Client: The target is aldolase from Magnetospirillum: MDGPATRHDAKFSHDQDRAFRARIRAVRALGQWAAGRLGLAGAEAESYARSLVETDFELPGDDDVIARLMADLPAGSVGAEEIRLKLLSLIAEEEAGS

The starting nanobody, numbered sequentially along its chain: EVQLVESGGGLVQTGGSLRLSCTASGSISDFIATGWYRQVPGTQYELVAGIVSSGTIRYEDSVKGRFTISRDNAKNTLYLQMNSLKPEDTGMYYCAGYHFAEDTSSWGQGTQVTVSS

Folding the sequences together gives this model.
Amino acid sequence: MDGPATRHDAKFSHDQDRAFRARIRAVRALGQWAAGRLGLAGAEAESYARSLVETDFELPGDDDVIARLMADLPAGSVGAEEIRLKLLSLIAEEEAGS
Amino acid sequence: EVQLVESGGGLVQTGGSLRLSCTASGSISDFIATGWYRQVPGTQYELVAGIVSSGTIRYEDSVKGRFTISRDNAKNTLYLQMNSLKPEDTGMYYCAGYHFAEDTSSWGQGTQVTVSS
């Protein structure tokens, strides 16, 4: 049990915001990575990454994001496990760098 | 940076209703996603309800059918209508949003909801 200090509110807001941003930024980065594999650049890559972030917000978990990428990317070019591992590494990266 | 201010929390009996409001200092239509989060005492934070910019709405399973999220872009306000409240809904409720182009998040300070048995 934490001590009597009221830092729970401040720590809550900071930790909550950090986790919130880290997930979003990881999905954004995953979208940029996938956009590159699709040959998209500039505004088109940004639009793709934005739409992938929207997909992530629509349902909990990683499955919808992974399914979307499997459907979008050329058949056989990447596997679902590869995408899952990429997403996990990006989340870890964002949490460490935030 | 967009500021968010929650209101509408309070003390209510089991089975009662509350309506939370979240007013933004800027346009909420610029958020790619916005929603309500809560921390119930002794638990981790959880998404309660959210709206993505496409209009898709998501609810946490335990609130489906009882809570309704909505937004009024003209008033820059997000709402959470909470019906059939249970003691388990007690917690601090936060409004949050993410601005994709600026890569920034905004959080309110929270509004307390307490449901008595």

Consultant: Every structure and outcome here is a model's prediction, with no binding measured.

Client: In the first trial, is Tyr98Phe in CDR3 expected to keep, gain or lose binding?

Consultant: It is likely to lose a great deal. Tyr98 rests against target Phe20 and Ile24 and hydrogen-bonds to Arg28. Phenylalanine lacks the hydroxyl, which may matter in this parent, but the variant's placement is too uncertain to tell.

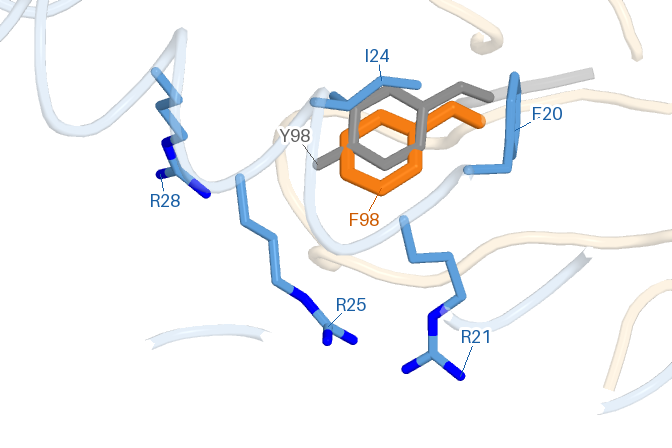
Tyr98Phe near target Phe20, Ile24 and Arg28, with the old side chain gray, the new orange and target residues blue. These views use one predicted model apiece and draw its polar contacts as dashes; the discussion ignores those that don't recur across predictions.

Client: Classify the predicted effect of Tyr98Leu: is binding increased, decreased or unchanged?

Consultant: Sharply decreased, with no reliable bound arrangement. Leucine gives up both hydroxyl and ring, and may cover target Phe20 and Ile24 less well.

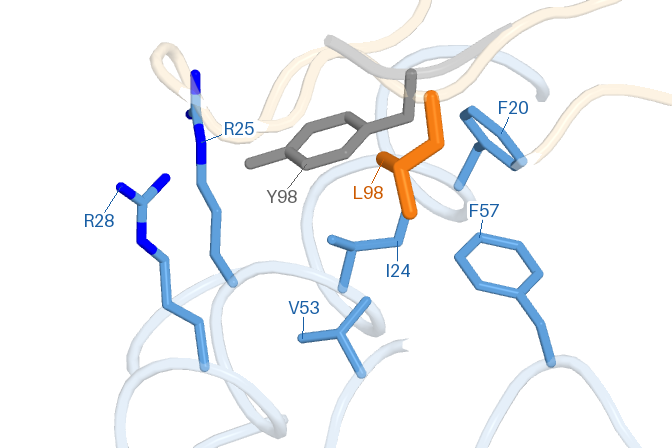
Tyr98Leu laid onto the parent's pose, near target Phe20, Ile24 and Arg28.

Client: Does Asp103Asn in CDR3 leave predicted binding better or worse than the parent's?

Consultant: Far worse. Asp103 forms salt bridges with target Arg25 and Arg28. Asparagine is similar in shape but neutral, so lost charge is the likely cause, though the variant cannot be placed with confidence.

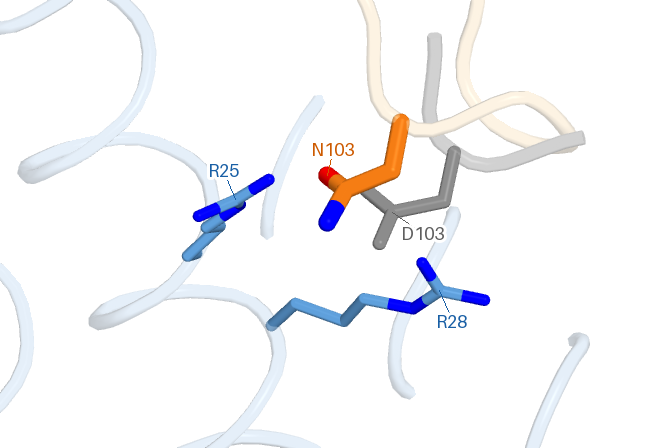
Asp103Asn beside target Arg25 and Arg28.

Client: Should Phe100Leu, also in CDR3, keep, gain or lose binding?

Consultant: A heavy loss is expected. Phe100 lies against target Arg28, Glu46, Ala49, Arg50 and Val53, and its backbone hydrogen-bonds to Arg28. Leucine yields no dependable pose, perhaps because spanning that surface takes a broad ring.

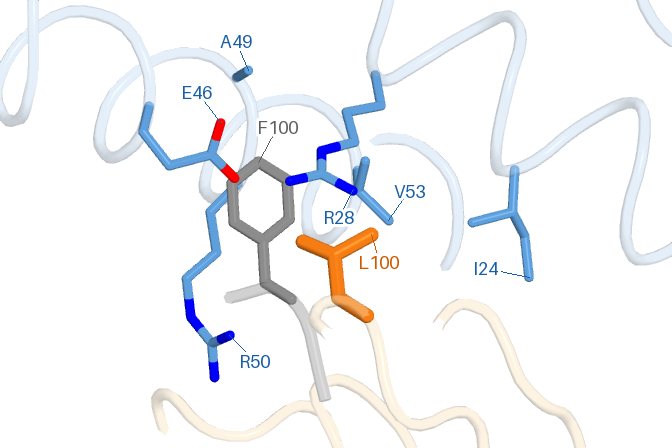
Phe100Leu among target Arg28, Glu46, Ala49, Arg50 and Val53.

Client: How would you classify Asp103Gln?

Consultant: Predicted binding is greatly decreased. Glutamine touches both target arginines and keeps the backbone hydrogen bond to Arg25, but the salt bridges go, as does binder Phe100's bond to Arg28. New contacts from binder Gln44 and Tyr45 to target Gln16 do not compensate. Both neutral replacements point to a need for negative charge.

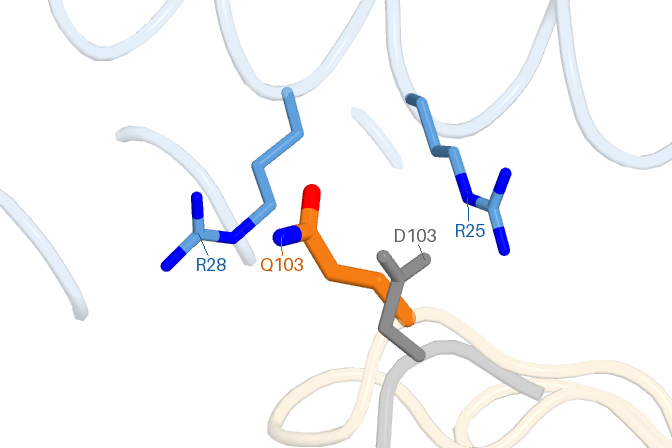
Asp103Gln beside target Arg25 and Arg28.

Client: Is Ile32Val in CDR1 better or worse than the parent?

Consultant: Better, by prediction, so it becomes the parent. Valine meets the same target residues, Arg50, Val53 and Glu54. Elsewhere, binder Leu47 reaches target Phe57, binder Ser54 hydrogen-bonds to target Glu54, and binder Arg58 meets target Glu58. The shorter side chain may let these neighbors settle closer.

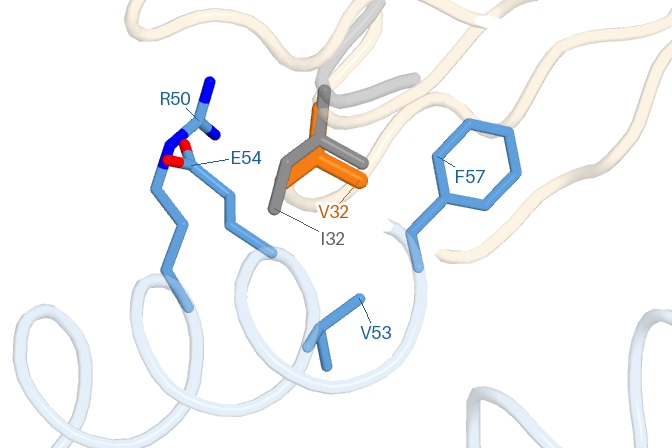
Ile32Val near target Arg50, Val53, Glu54 and Phe57.

Client: What is expected of Thr56Gly in CDR2?

Consultant: A likely gain in binding, and it is carried forward. Threonine leans on target Glu58, which glycine only grazes, and binder Phe100 loses touch with target Val53. However, binder Ser54 adds a backbone hydrogen bond to target Glu54. Glycine's small size and flexibility may help the loop fit.

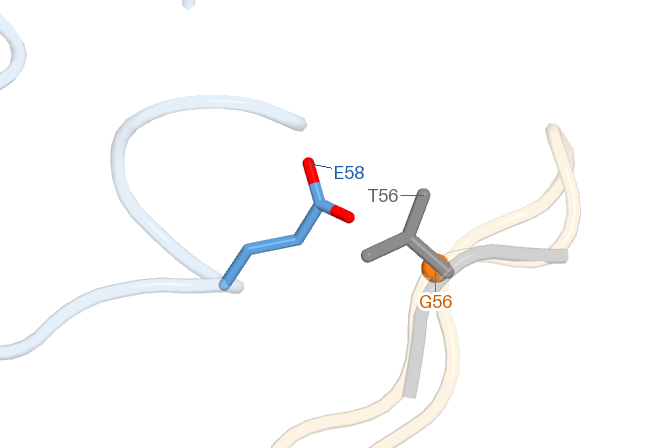
Thr56Gly beside target Glu58.

Client: Classify Tyr98Phe on this new parent.

Consultant: Predicted binding is essentially unchanged, so the parent stays. Tyrosine here hydrogen-bonds to target Arg25. Phenylalanine loses that bond, keeps target Phe20 and Ile24 and adds Arg21, while binder Phe100 gains target Glu46 and Val53. Extra packing may offset the hydroxyl. Compared with the first trial, this shows how much a replacement's effect can depend on its parent.

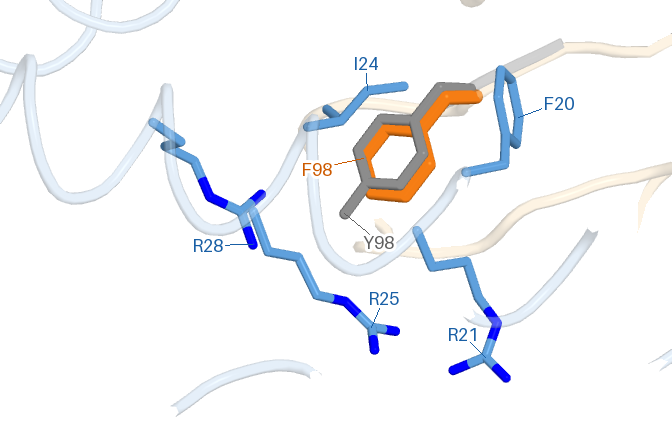
Tyr98Phe near target Phe20, Arg21, Ile24 and Arg25.

Client: Does Gly56His leave binding better or worse?

Consultant: Far worse in the model. Histidine restores contact with target Glu58, and binder Ala96 and Phe100 pick up target Phe20 and Val53 respectively, but binder Ser54 loses its backbone bond to target Glu54. As with threonine, a side chain here may hinder the loop.

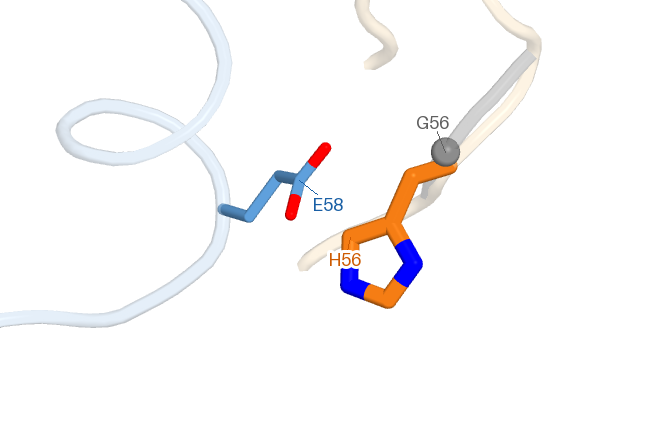
Gly56His beside target Glu58.

Client: Would Gly97Leu in CDR3 keep, gain or lose binding?

Consultant: It is likely to lose much of it. Both residues merely brush target Phe20, and binder Ser54's backbone bond again disappears. The contacts hardly explain so large a drop; leucine might disturb the loop's shape.

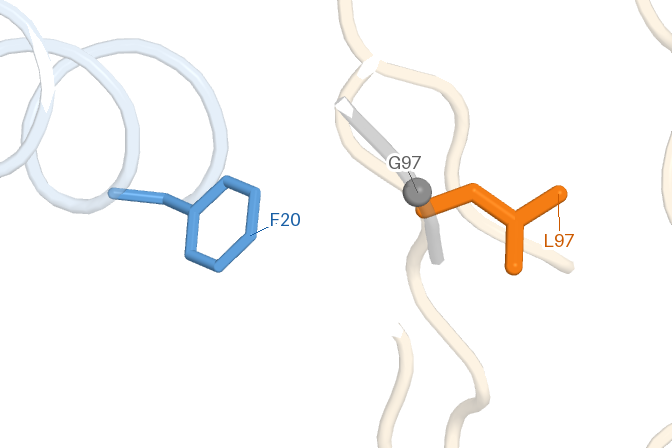
Gly97Leu near target Phe20.

Client: Is binding increased, decreased or unchanged with Ala33Met in CDR1?

Consultant: About unchanged in the prediction, and it is not kept. Alanine touches target Phe57, while methionine reaches Phe20 too. Binder Ser54's backbone bond is lost here as well, so that loss alone is unlikely to explain the previous two drops.

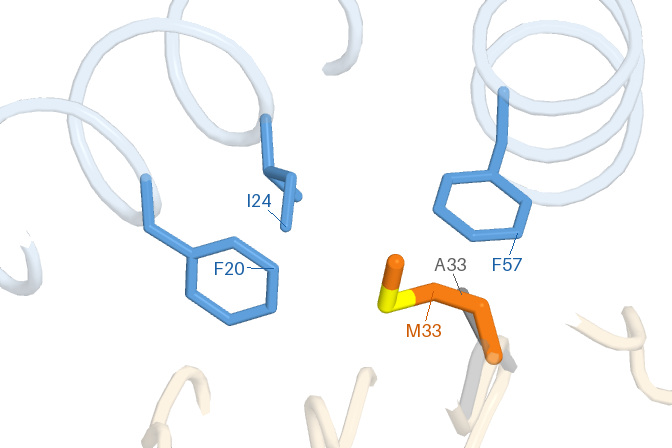
Ala33Met near target Phe20, Ile24 and Phe57.

Client: Are Ala33Val and Tyr98Phe together better or worse than the parent?

Consultant: Predicted to be better, and both are carried forward. Val33 touches target Phe20 as well as Phe57, a compact hydrophobic group suited to two aromatic rings. Phe98 trades the bond to target Arg25 for contact with Arg21. Tyr98Phe alone makes little difference on this parent, which suggests valine contributes, but it may need its partner.

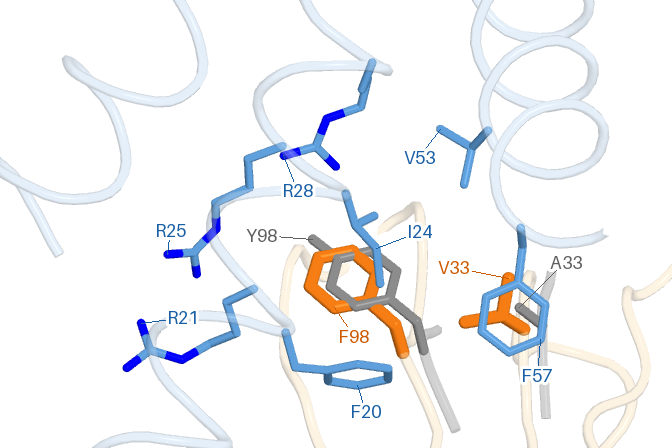
Ala33Val and Tyr98Phe near target Phe20, Arg21, Ile24 and Phe57.

Client: What should Val52Thr in CDR2 do to binding?

Consultant: It is likely to keep it about level, so the parent stands. Threonine, shaped much like valine, retains contact with target Glu54, Phe57 and Glu58 and adds a hydrogen bond to Glu58. The cost of taking its hydroxyl out of water may cancel that benefit.

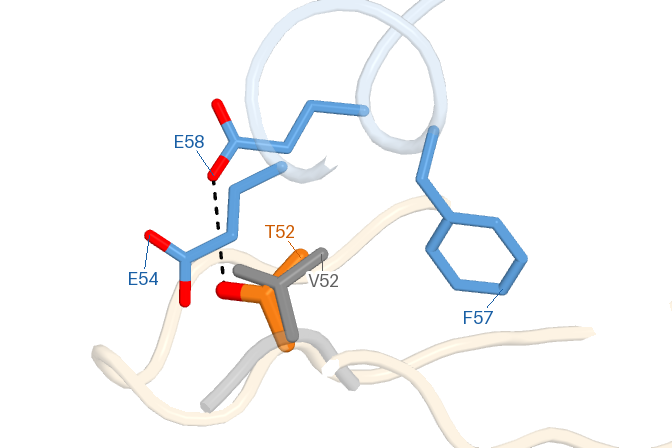
Val52Thr beside target Glu54, Phe57 and Glu58.

Client: Classify Val52Glu combined with Gly56Val.

Consultant: Modelled binding is strongly decreased. Glu52 loses target Phe57 and puts negative charge near target Glu54 and Glu58. Val56 presses on Glu58, and binder Ser54 loses a hydrogen bond to target Glu54. Repulsion and added bulk are both plausible causes, and this trial cannot separate them.

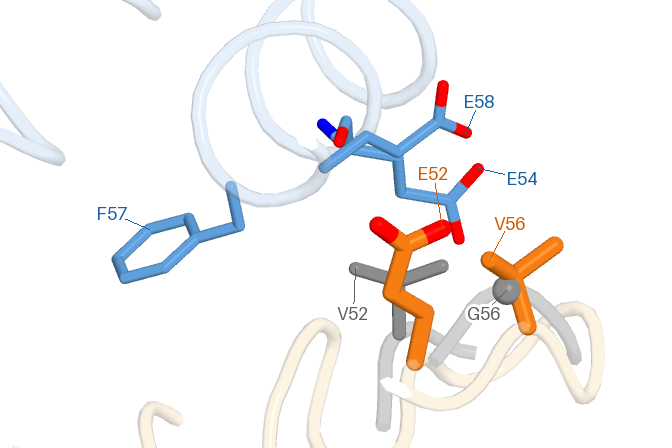
Val52Glu and Gly56Val near target Glu54, Phe57 and Glu58.

Client: Is Phe98Leu better or worse than the parent?

Consultant: Far worse by prediction, with no trustworthy placement. Phe98 covers target Phe20, Arg21 and Ile24. Leucine fares badly in place of either aromatic residue, suggesting that the ring matters.

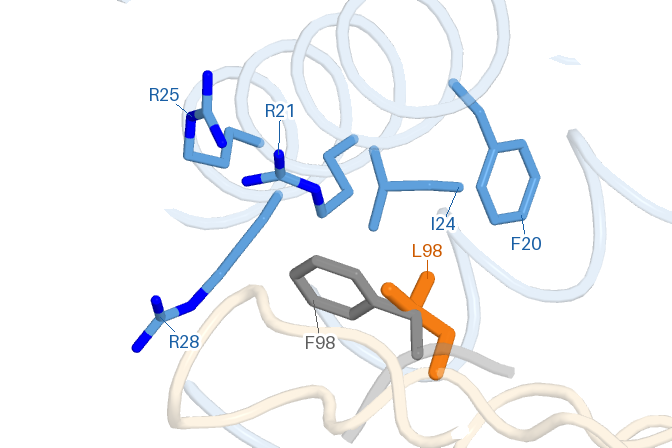
Phe98Leu near target Phe20, Arg21 and Ile24.

Client: Will Arg58Asp in CDR2 keep, gain or lose binding?

Consultant: It is likely to lose binding. Binder Arg58 hydrogen-bonds to the backbone of target Phe57 and lies along Glu58, Leu59 and Pro60. Aspartate touches only Glu58, probably lacking the reach and hydrogen-bond donor needed, and its charge is a poor match.

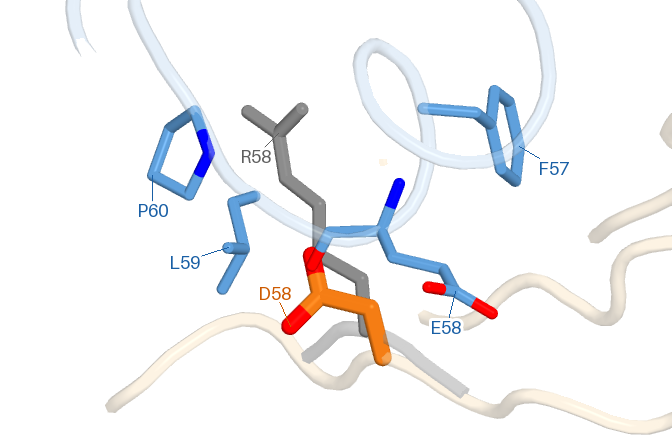
Arg58Asp near target Phe57, Glu58, Leu59 and Pro60.

Client: Which design is best overall?

Consultant: The one carrying Ile32Val, Ala33Val, Thr56Gly and Tyr98Phe, predicted to bind far better than the start, with a confidently modelled interface: EVQLVESGGGLVQTGGSLRLSCTASGSISDFVVTGWYRQVPGTQYELVAGIVSSGGIRYEDSVKGRFTISRDNAKNTLYLQMNSLKPEDTGMYYCAGFHFAEDTSSWGQGTQVTVSS

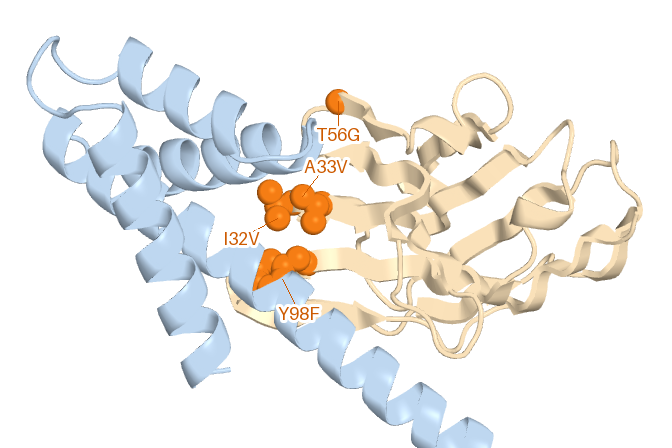
The final complex, target pale blue and binder pale orange, with side chains that differ from the start as orange spheres.

Client: What does this target want from a binder?

Consultant: In CDR3, the predictions favor an aromatic ring at 98 against target Phe20 and Ile24, phenylalanine at 100 against target Arg28, Ala49, Arg50 and Val53, and aspartate at 103 between target Arg25 and Arg28.

In CDR1 and CDR2, they favor valines at 32 and 33, valine or threonine at 52, glycine at 56, and arginine at 58 reaching target Phe57's backbone. Binder Ser53 and Ser54 hydrogen-bond to target Glu54, and Ser105 and framework Trp107 to target Asp17, though no trial replaces them.

The predictions argue against leucine at 97, 98 or 100, neutral amides at 103, bulk at 56, and acidic residues near target Glu54 and Glu58, at binder position 58 and probably 52.